The target is a Penicillium protein containing a 6-phosphogluconate dehydrogenase NADP-binding domain. The site takes in target loops, strands and a helical stretch near the end of the chain, and the binder is a helical minibinder of 94 residues. Both the structures and the binding outcomes described here are computed predictions, not measurements.

Target sequence: MTAPRVAWIGLGNIGRGMSQNISKKGPQTGPLLLYNRTTARATAHASNLPNTKAVTTLAEAVTQSDVIFTCVGDDAALNSIVTAILSDPAIPQDLSEKTFVDCSTVHPDTSRHTETAFNARGAGFVACPVFGAPNMADAGLLIVVPAGKRAAIEKARPFFDGVVAKKTIDLSAGEGMLMLDGLLR

Starting binder sequence: SEKQIDQRFSILARLVENGKTEYVKEIFSKENMKQLLKRAREALKELKKVLRGTSSNPEWRRFSRSDPENKKFLEKQLKLVERMIKVLEELLSQ

Predicted complex (target, then binder):
Amino acid sequence: MTAPRVAWIGLGNIGRGMSQNISKKGPQTGPLLLYNRTTARATAHASNLPNTKAVTTLAEAVTQSDVIFTCVGDDAALNSIVTAILSDPAIPQDLSEKTFVDCSTVHPDTSRHTETAFNARGAGFVACPVFGAPNMADAGLLIVVPAGKRAAIEKARPFFDGVVAKKTIDLSAGEGMLMLDGLLR
Amino acid sequence: SEKQIDQRFSILARLVENGKTEYVKEIFSKENMKQLLKRAREALKELKKVLRGTSSNPEWRRFSRSDPENKKFLEKQLKLVERMIKVLEELLSQ
């Protein structure tokens, strides 16, 4: 096997644009799986896309995929998704063959805590902030700024340039600016 | 304060730390850079207080004095914030 199976979690404006580009242009094997808290939104989006299927549970999205993207509205939504995945008895405790990629606008501390939680189950994690308006997401012309371990970033990389992004800015893991946010609070 | 500002501040810090400052104007608007500059100046002030032992936050004072490596870490962060301010001031003066 060489091509990963992919799930997309979260269908706000940016998530819809990114997932449609993965559906049309991504190198995944099998259908792109879509999950959204409001299932009707996933079903409607999937109905307009090639090789794309809505699923009704996080367990389906995670267990049937190798690379799992999240793009949700805030830190609380991301934390809820992560807790739901890690507490679901239908999802294996060992996630060592999976990579999670979060494109949400969240606090850097939330990203770090999410990485720790998934890494504790053996999964890779990429914090992947994106830059661009919804129309740039629709066009596959975002700028993406992934951070994480090299192996995890390389698993996600085939979905960046030429798929969701016009440019990838590769950054190494940074020390501790996350602590400076605590200083200001 | 906006979650976008916190994430942008982290990204700016990492761009500067990795020597990739050519991307700052490409991804941040002038308004973003002004907000980030204000945030960086606030962070610099607080870092100086923590390192001098005059911060009003006892958790940060304790952090800086509990382990010599913590103090070194904060000194590295101070230098990084100074570089971030310099980059932003230069770009905003254009």
């Amino acid at each position: 096997m060489t091509a990963p199976r992919v799930a997309w979690i979260g269908l706000g404006n940016i998530g819809r644009g990114m997932s449609q580009n993965i559906s049309k242009k991504g190198p995944q094997t099998g259908p792109l799986l879509l999950y959204n808290r409001t299932t009707a939104r996933a079903t409607a989006h999937a109905s307009n896309l090639p090789n794309t299927k809505a699923v009704t549970t996080l367990a389906e999205a995670v267990t049937q995929s190798d690379v799992i993207f999240t793009c949700v509205g805030d830190d609380a939504a991301l934390n809820s998704i992560v807790t739901a995945i890690l507490s679901d008895p239908a999802i294996p405790q060992d996630l060592s063959e999976k990579t999670f990629v979060d494109c949400s606008t969240v606090h850097p501390d939330t990203s770090r805590h999410t990485e720790t939680a998934f890494n504790a189950r053996g999964a890779g994690f990429v914090a992947c902030p994106v830059f661009g308006a919804p129309n740039m997401a629709d066009a596959g012309l975002l700028i993406v700024v992934p951070a994480g371990k090299r192996a995890a970033i390389e698993k996600a990389r085939p979905f960046f340039d030429g798929v969701v992004a016009k440019k990838t800015i590769d950054l190494s893991a940074g020390e501790g600016m996350l602590m400076l946010d605590g200083l200001l609070r | 304060s906006e979650k976008q500002i916190d994430q942008r501040f982290s990204i700016l810090a990492r761009l500067v730390e990795n020597g990739k400052t050519e991307y700052v104007k490409e991804i941040f608007s002038k308004e973003n850079m002004k907000q980030l500059l204000k945030r960086a100046r606030e962070a610099l002030k607080e870092l100086k207080k923590v390192l001098r032992g005059t911060s009003s936050n006892p958790e940060w004072r304790r952090f800086s004095r509990s382990d010599p490596e913590n103090k070194k870490f904060l000194e590295k962060q101070l230098k990084l914030v100074e570089r971030m301010i310099k980059v932003l001031e230069e770009l905003l003066s254009q």

Every swap is made in the binder and compared with the best design so far, which is initially the starting sequence.

Is the design with Q7W and Q77H worth synthesizing if the goal is tighter binding?

Prediction: No, it probably binds worse. In binder helix 1, Q7 hydrogen-bonds to the backbone of target S104. W7 reaches target F131 but gives up that bond, while H77 in helix 5 loses target L180. Either loss could be responsible, and the starting design stays.

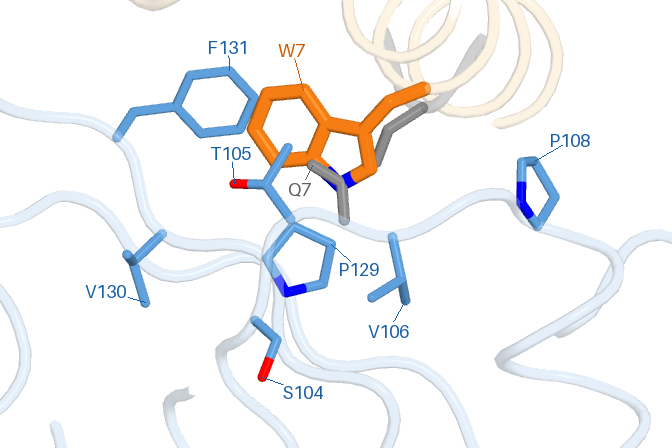
Q7W is shown near target S104, T105, P129 and F131, with the old side chain gray, the new one orange and target residues blue. Only one of the repeated predictions is pictured each time, with dashes for its possible hydrogen bonds; only those that persist from model to model count as bonds in the text.

Do A13F and F63L make the binder bind the target better?

Prediction: No, binding stays about the same. In helix 1, the larger F13 adds target G176 and L180 to alanine's contact with M177. In helix 4, L63 only grazes target M179, which phenylalanine rests against. The gain and loss may cancel, and neither swap is kept.

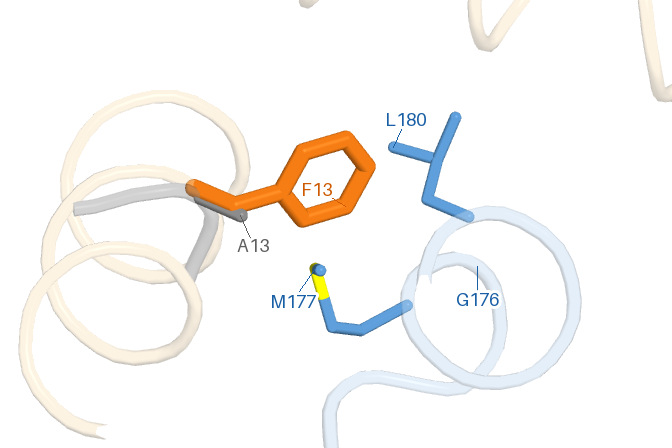
A13F is shown with target G176, M177 and L180.

Do N18Q and I27L bring about stronger binding than the best design so far?

Prediction: Yes, stronger binding is expected. The longer Q18 in helix 1 settles against target L171, which asparagine only brushes. In helix 2, L27 keeps target F131 and I143 and adds V145 and I169, suggesting that leucine's shape suits this hydrophobic patch. Binder F63 loses target M179, but the pair is carried forward, with the credit shared.

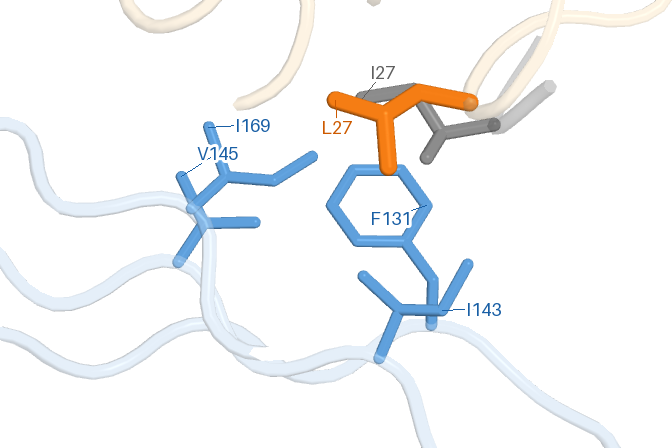
I27L is shown with target F131, I143, V145 and I169.

Are E17Q, Q18K and L27Q likely to harm binding?

Prediction: Yes, likely very harmful. The binder has no reliable modelled placement, so its new contacts are unknown. L27Q puts a polar amide where leucine meets the hydrophobic patch, a plausible cause, although the charge changes at binder positions 17 and 18 may contribute. All three are dropped.

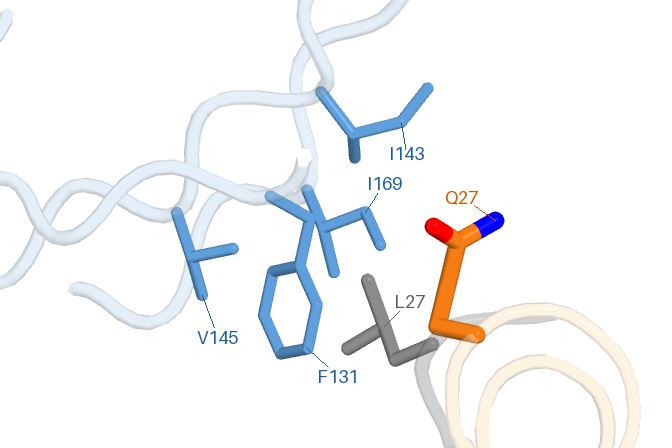
L27Q is shown with target F131, I143, V145 and I169.

Could you check whether R14Y and M84Y give the target a stronger partner?

Prediction: No, a far weaker one. In helix 1, Y14 keeps arginine's contact with target L171 but trades M177 for A147 and G174. Y84 in helix 5 just skims target G176, and binder K3 loses target T105. These shifts do not readily explain so large a drop, and the pair is discarded.

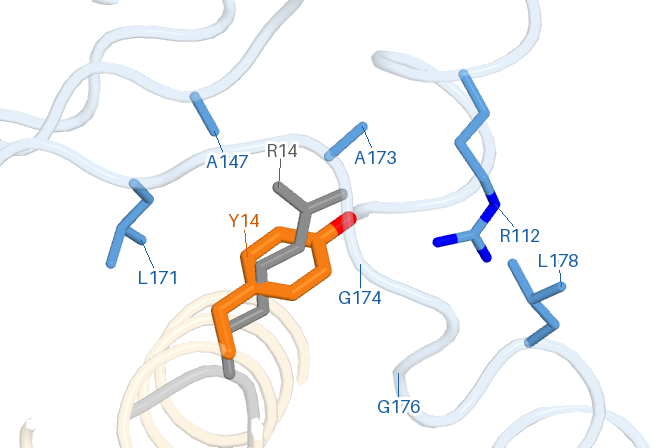
R14Y is shown near target A147, L171 and G174.

What binding outcome is expected from R14F and K76R, relative to the best design so far?

Prediction: Likely comparable. F14 keeps target L171 and M177 and adds G174 and G176, while R76 in helix 5 forms a salt bridge with target E175. Possibly offsetting this, binder E17 sits near the like-charged E175 and binder V81 loses target L180. A ring at position 14 seems tolerable here, but neither swap is kept.

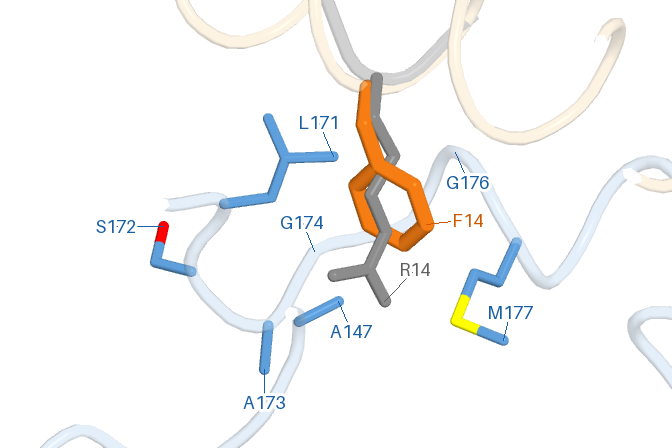
R14F is shown near target L171, G174, G176 and M177.

Would a design with Q4N, S10F and R14W be worth making for tighter binding?

Prediction: No, it probably binds worse. N4 still touches target T105, F10 adds target M177 to P108, and W14 gains a hydrogen bond to the target S172 backbone. However, binder K3, E26 and L27 lose packing with target T105, K167 and V145, respectively. The bulky rings may nudge the binder out of position, and the swaps are dropped.

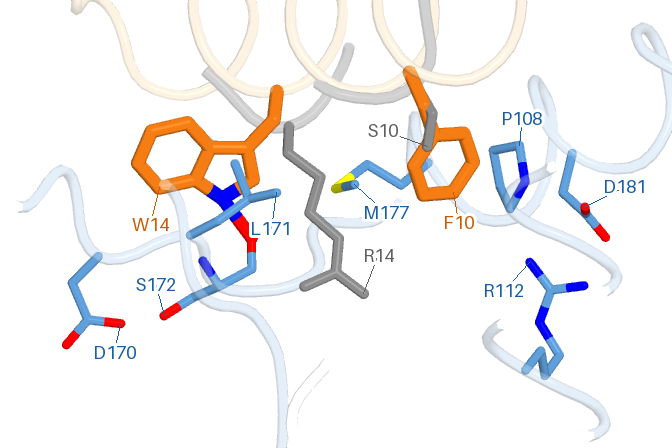
R14W and S10F are shown near target P108, L171, S172 and M177.

Do Q7I and E17R improve binding to the target?

Prediction: No, it is expected to bind worse. I7 lies against target T105 and V106 but loses P129, and its side chain cannot hydrogen-bond to the S104 backbone. R17, like the glutamate before it, stays at the fringe of the interface. This second replacement of binder Q7 suggests that its amide matters, though neither is tested alone. Both swaps are left behind.

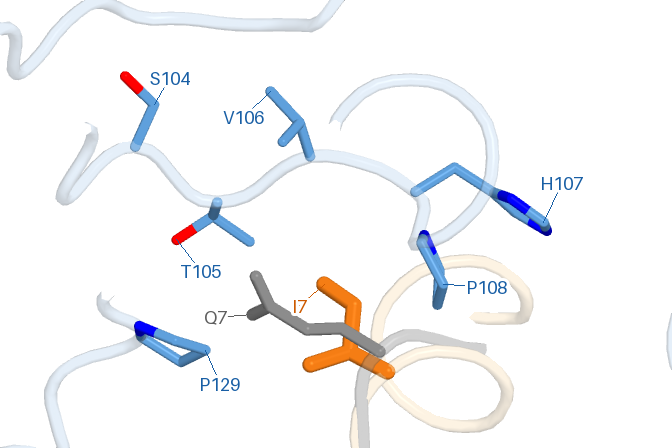
Q7I is shown near target S104, T105, V106 and P129.

Do Q4D and E17V lead to stronger binding than the best design so far?

Prediction: No, modelled binding weakens. The shorter, acidic D4 hardly reaches target T105, and binder K3 loses that residue too. V17 gives up glutamate's faint contact with target G174 through M177. A looser hold at the start of helix 1 may be the cost, and the pair is not kept.

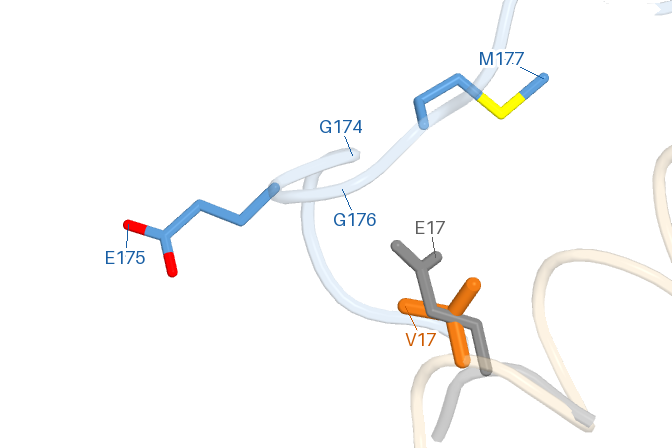
E17V is shown with target G174, E175, G176 and M177.

Are I11L, R14W and Q18R likely to be harmful to binding?

Prediction: Yes, likely severely so. Beforehand, binder I11 rests on target P129 and F131, and binder R14 and Q18 both meet target L171. Afterward, the model cannot place the binder with confidence. Reshaping so much of one helix face may spoil the fit, but no single swap can be blamed, and none is kept.

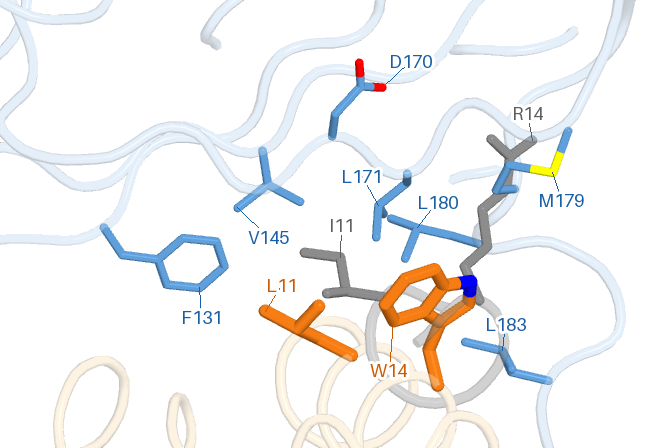
R14W and I11L are shown near target F131, V145 and L171.

Can you tell me whether L47Q and L80N give the target a stronger partner?

Prediction: No, an equivalent one. In helix 3, Q47 touches target L180 in place of leucine's L183, while N80 in helix 5 only brushes target M177. Binder F63 regains target M179. These positions appear to tolerate polar side chains, but the best design so far stands.

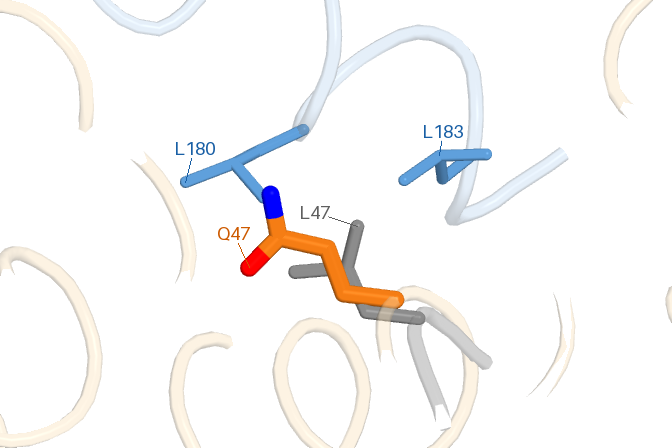
L47Q is shown with target L180 and L183.

What is the expected outcome of K3S and Q4R, relative to the best design so far?

Prediction: Likely improved. At the start of helix 1, K3 forms a salt bridge with target D75 and touches T105. S3 instead hydrogen-bonds to D75 and nestles against target V106 and H107, while R4 maintains glutamine's contact with T105. A small polar residue may fit this loop more closely, though the swaps are not separated. Both are carried forward.

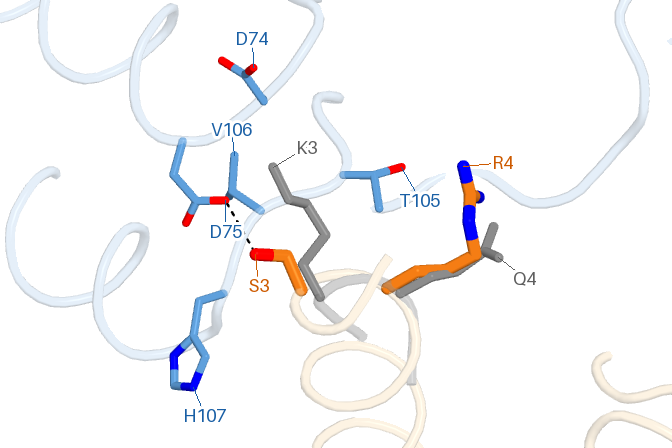
K3S and Q4R are shown near target D75, T105, V106 and H107.

Is the design with R39K and F73Y worth synthesizing in pursuit of tighter binding?

Prediction: Probably not; binding looks unchanged. K39 in helix 3 keeps target L184 and adds a salt bridge with D181. Y73 in helix 5 loses phenylalanine's packing against target M179, and binder D6 loses its hydrogen bond to target H107. The changes may balance, and neither swap is adopted.

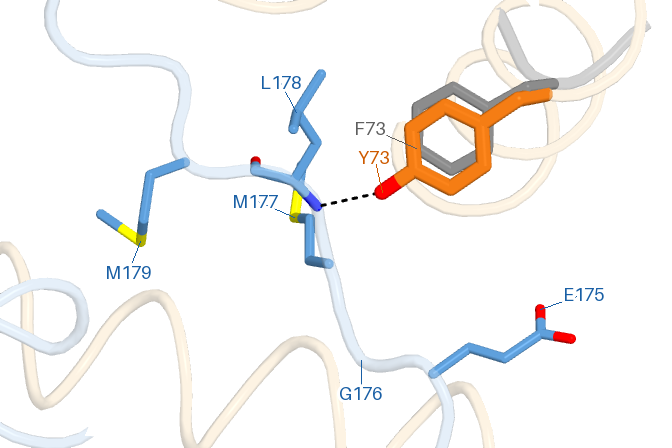
F73Y is shown near target G176, L178 and M179.

Do R8N, S10A and I11V make the binder bind better?

Prediction: No, binding stays about the same. N8 only grazes target F131, A10 preserves serine's contact with target P108, and V11 still meets target P129 and F131. Slightly smaller side chains seem adequate at positions 10 and 11, but these helix 1 swaps are not kept.

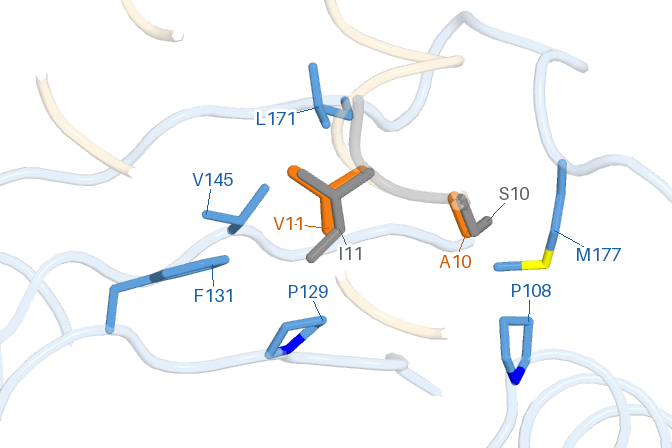
I11V and S10A are shown near target P108, P129 and F131.

Do Y23H and F73Y bring about stronger binding than the best design so far?

Prediction: No; expected binding matches it. H23 in helix 2 lies against target I169, as tyrosine does. This time Y73 replaces phenylalanine's packing with hydrogen bonds to the backbone of target L178 and M179. That exchange appears roughly even, and the pair is set aside.

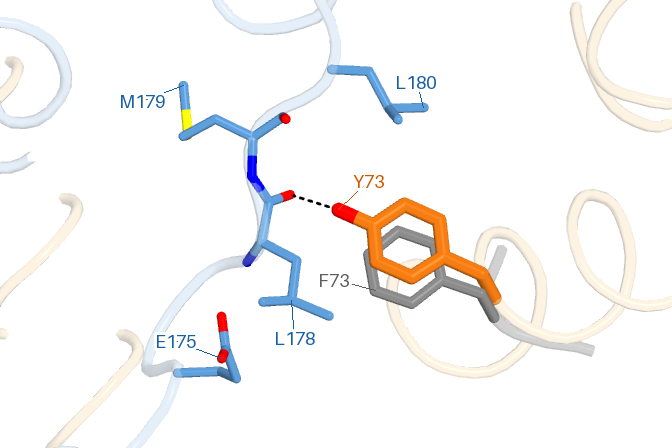
F73Y is shown near target L178 and M179.

Are D6A, Y23H and K71R likely to harm binding?

Prediction: No, likely beneficial. In helix 1, D6 hydrogen-bonds to target H107 but sits near the similarly negative target D181. A6 gives up the bond, removes that repulsion and fits against H107 and P108. H23 again touches target I169, and position 71 in helix 5 makes no lasting contact before or after. D6A is therefore the likeliest contributor, though it is not isolated. All three are carried forward.

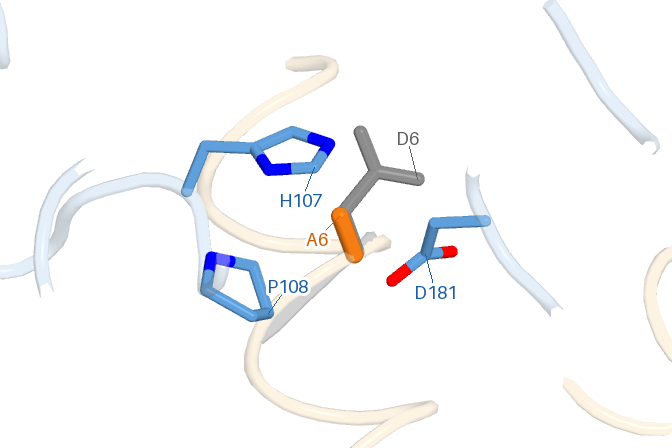
D6A is shown with target H107, P108 and D181.

This design is the best overall and is predicted, with a confidently modelled interface, to bind far better than the start. It carries K3S, Q4R, D6A, N18Q, Y23H, I27L and K71R.

Final binder sequence: SESRIAQRFSILARLVEQGKTEHVKELFSKENMKQLLKRAREALKELKKVLRGTSSNPEWRRFSRSDPENRKFLEKQLKLVERMIKVLEELLSQ

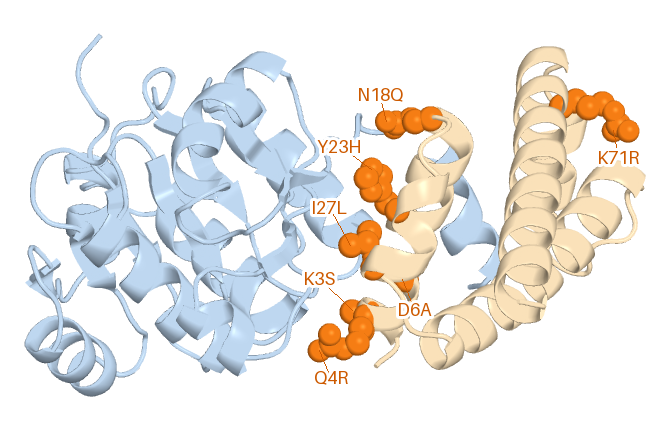
The final complex is shown with the target pale blue, the binder pale orange and side chains that differ from the start as orange spheres.

What, then, does this target want from a binder?

Along binder helix 1, the predictions favor a small polar residue at 3 for target D75, a long side chain at 4 for target T105, and a small uncharged one at 6 beside target H107 and P108. They favor glutamine at 7 for bonding to the target backbone, isoleucine or valine at 11 against target P129 and F131, and glutamine at 18 by target L171 and S172. Arginine serves at 14, where phenylalanine also appears tolerated.

In helix 2, they favor leucine at 27 for the hydrophobic patch of target F131, I143, V145 and I169, with a ring at 23 and binder E26 paired with target K167. Binder W60, F63 and F73 cover target M179, and binder R39 meets target D181 and L184.

The predictions argue against replacing binder Q7 with a hydrophobic residue, placing an acid at 4 or 6, making 27 polar, or using tyrosine or tryptophan at 14 or a positive charge at 18. Each caution is an inference from swaps made in combination.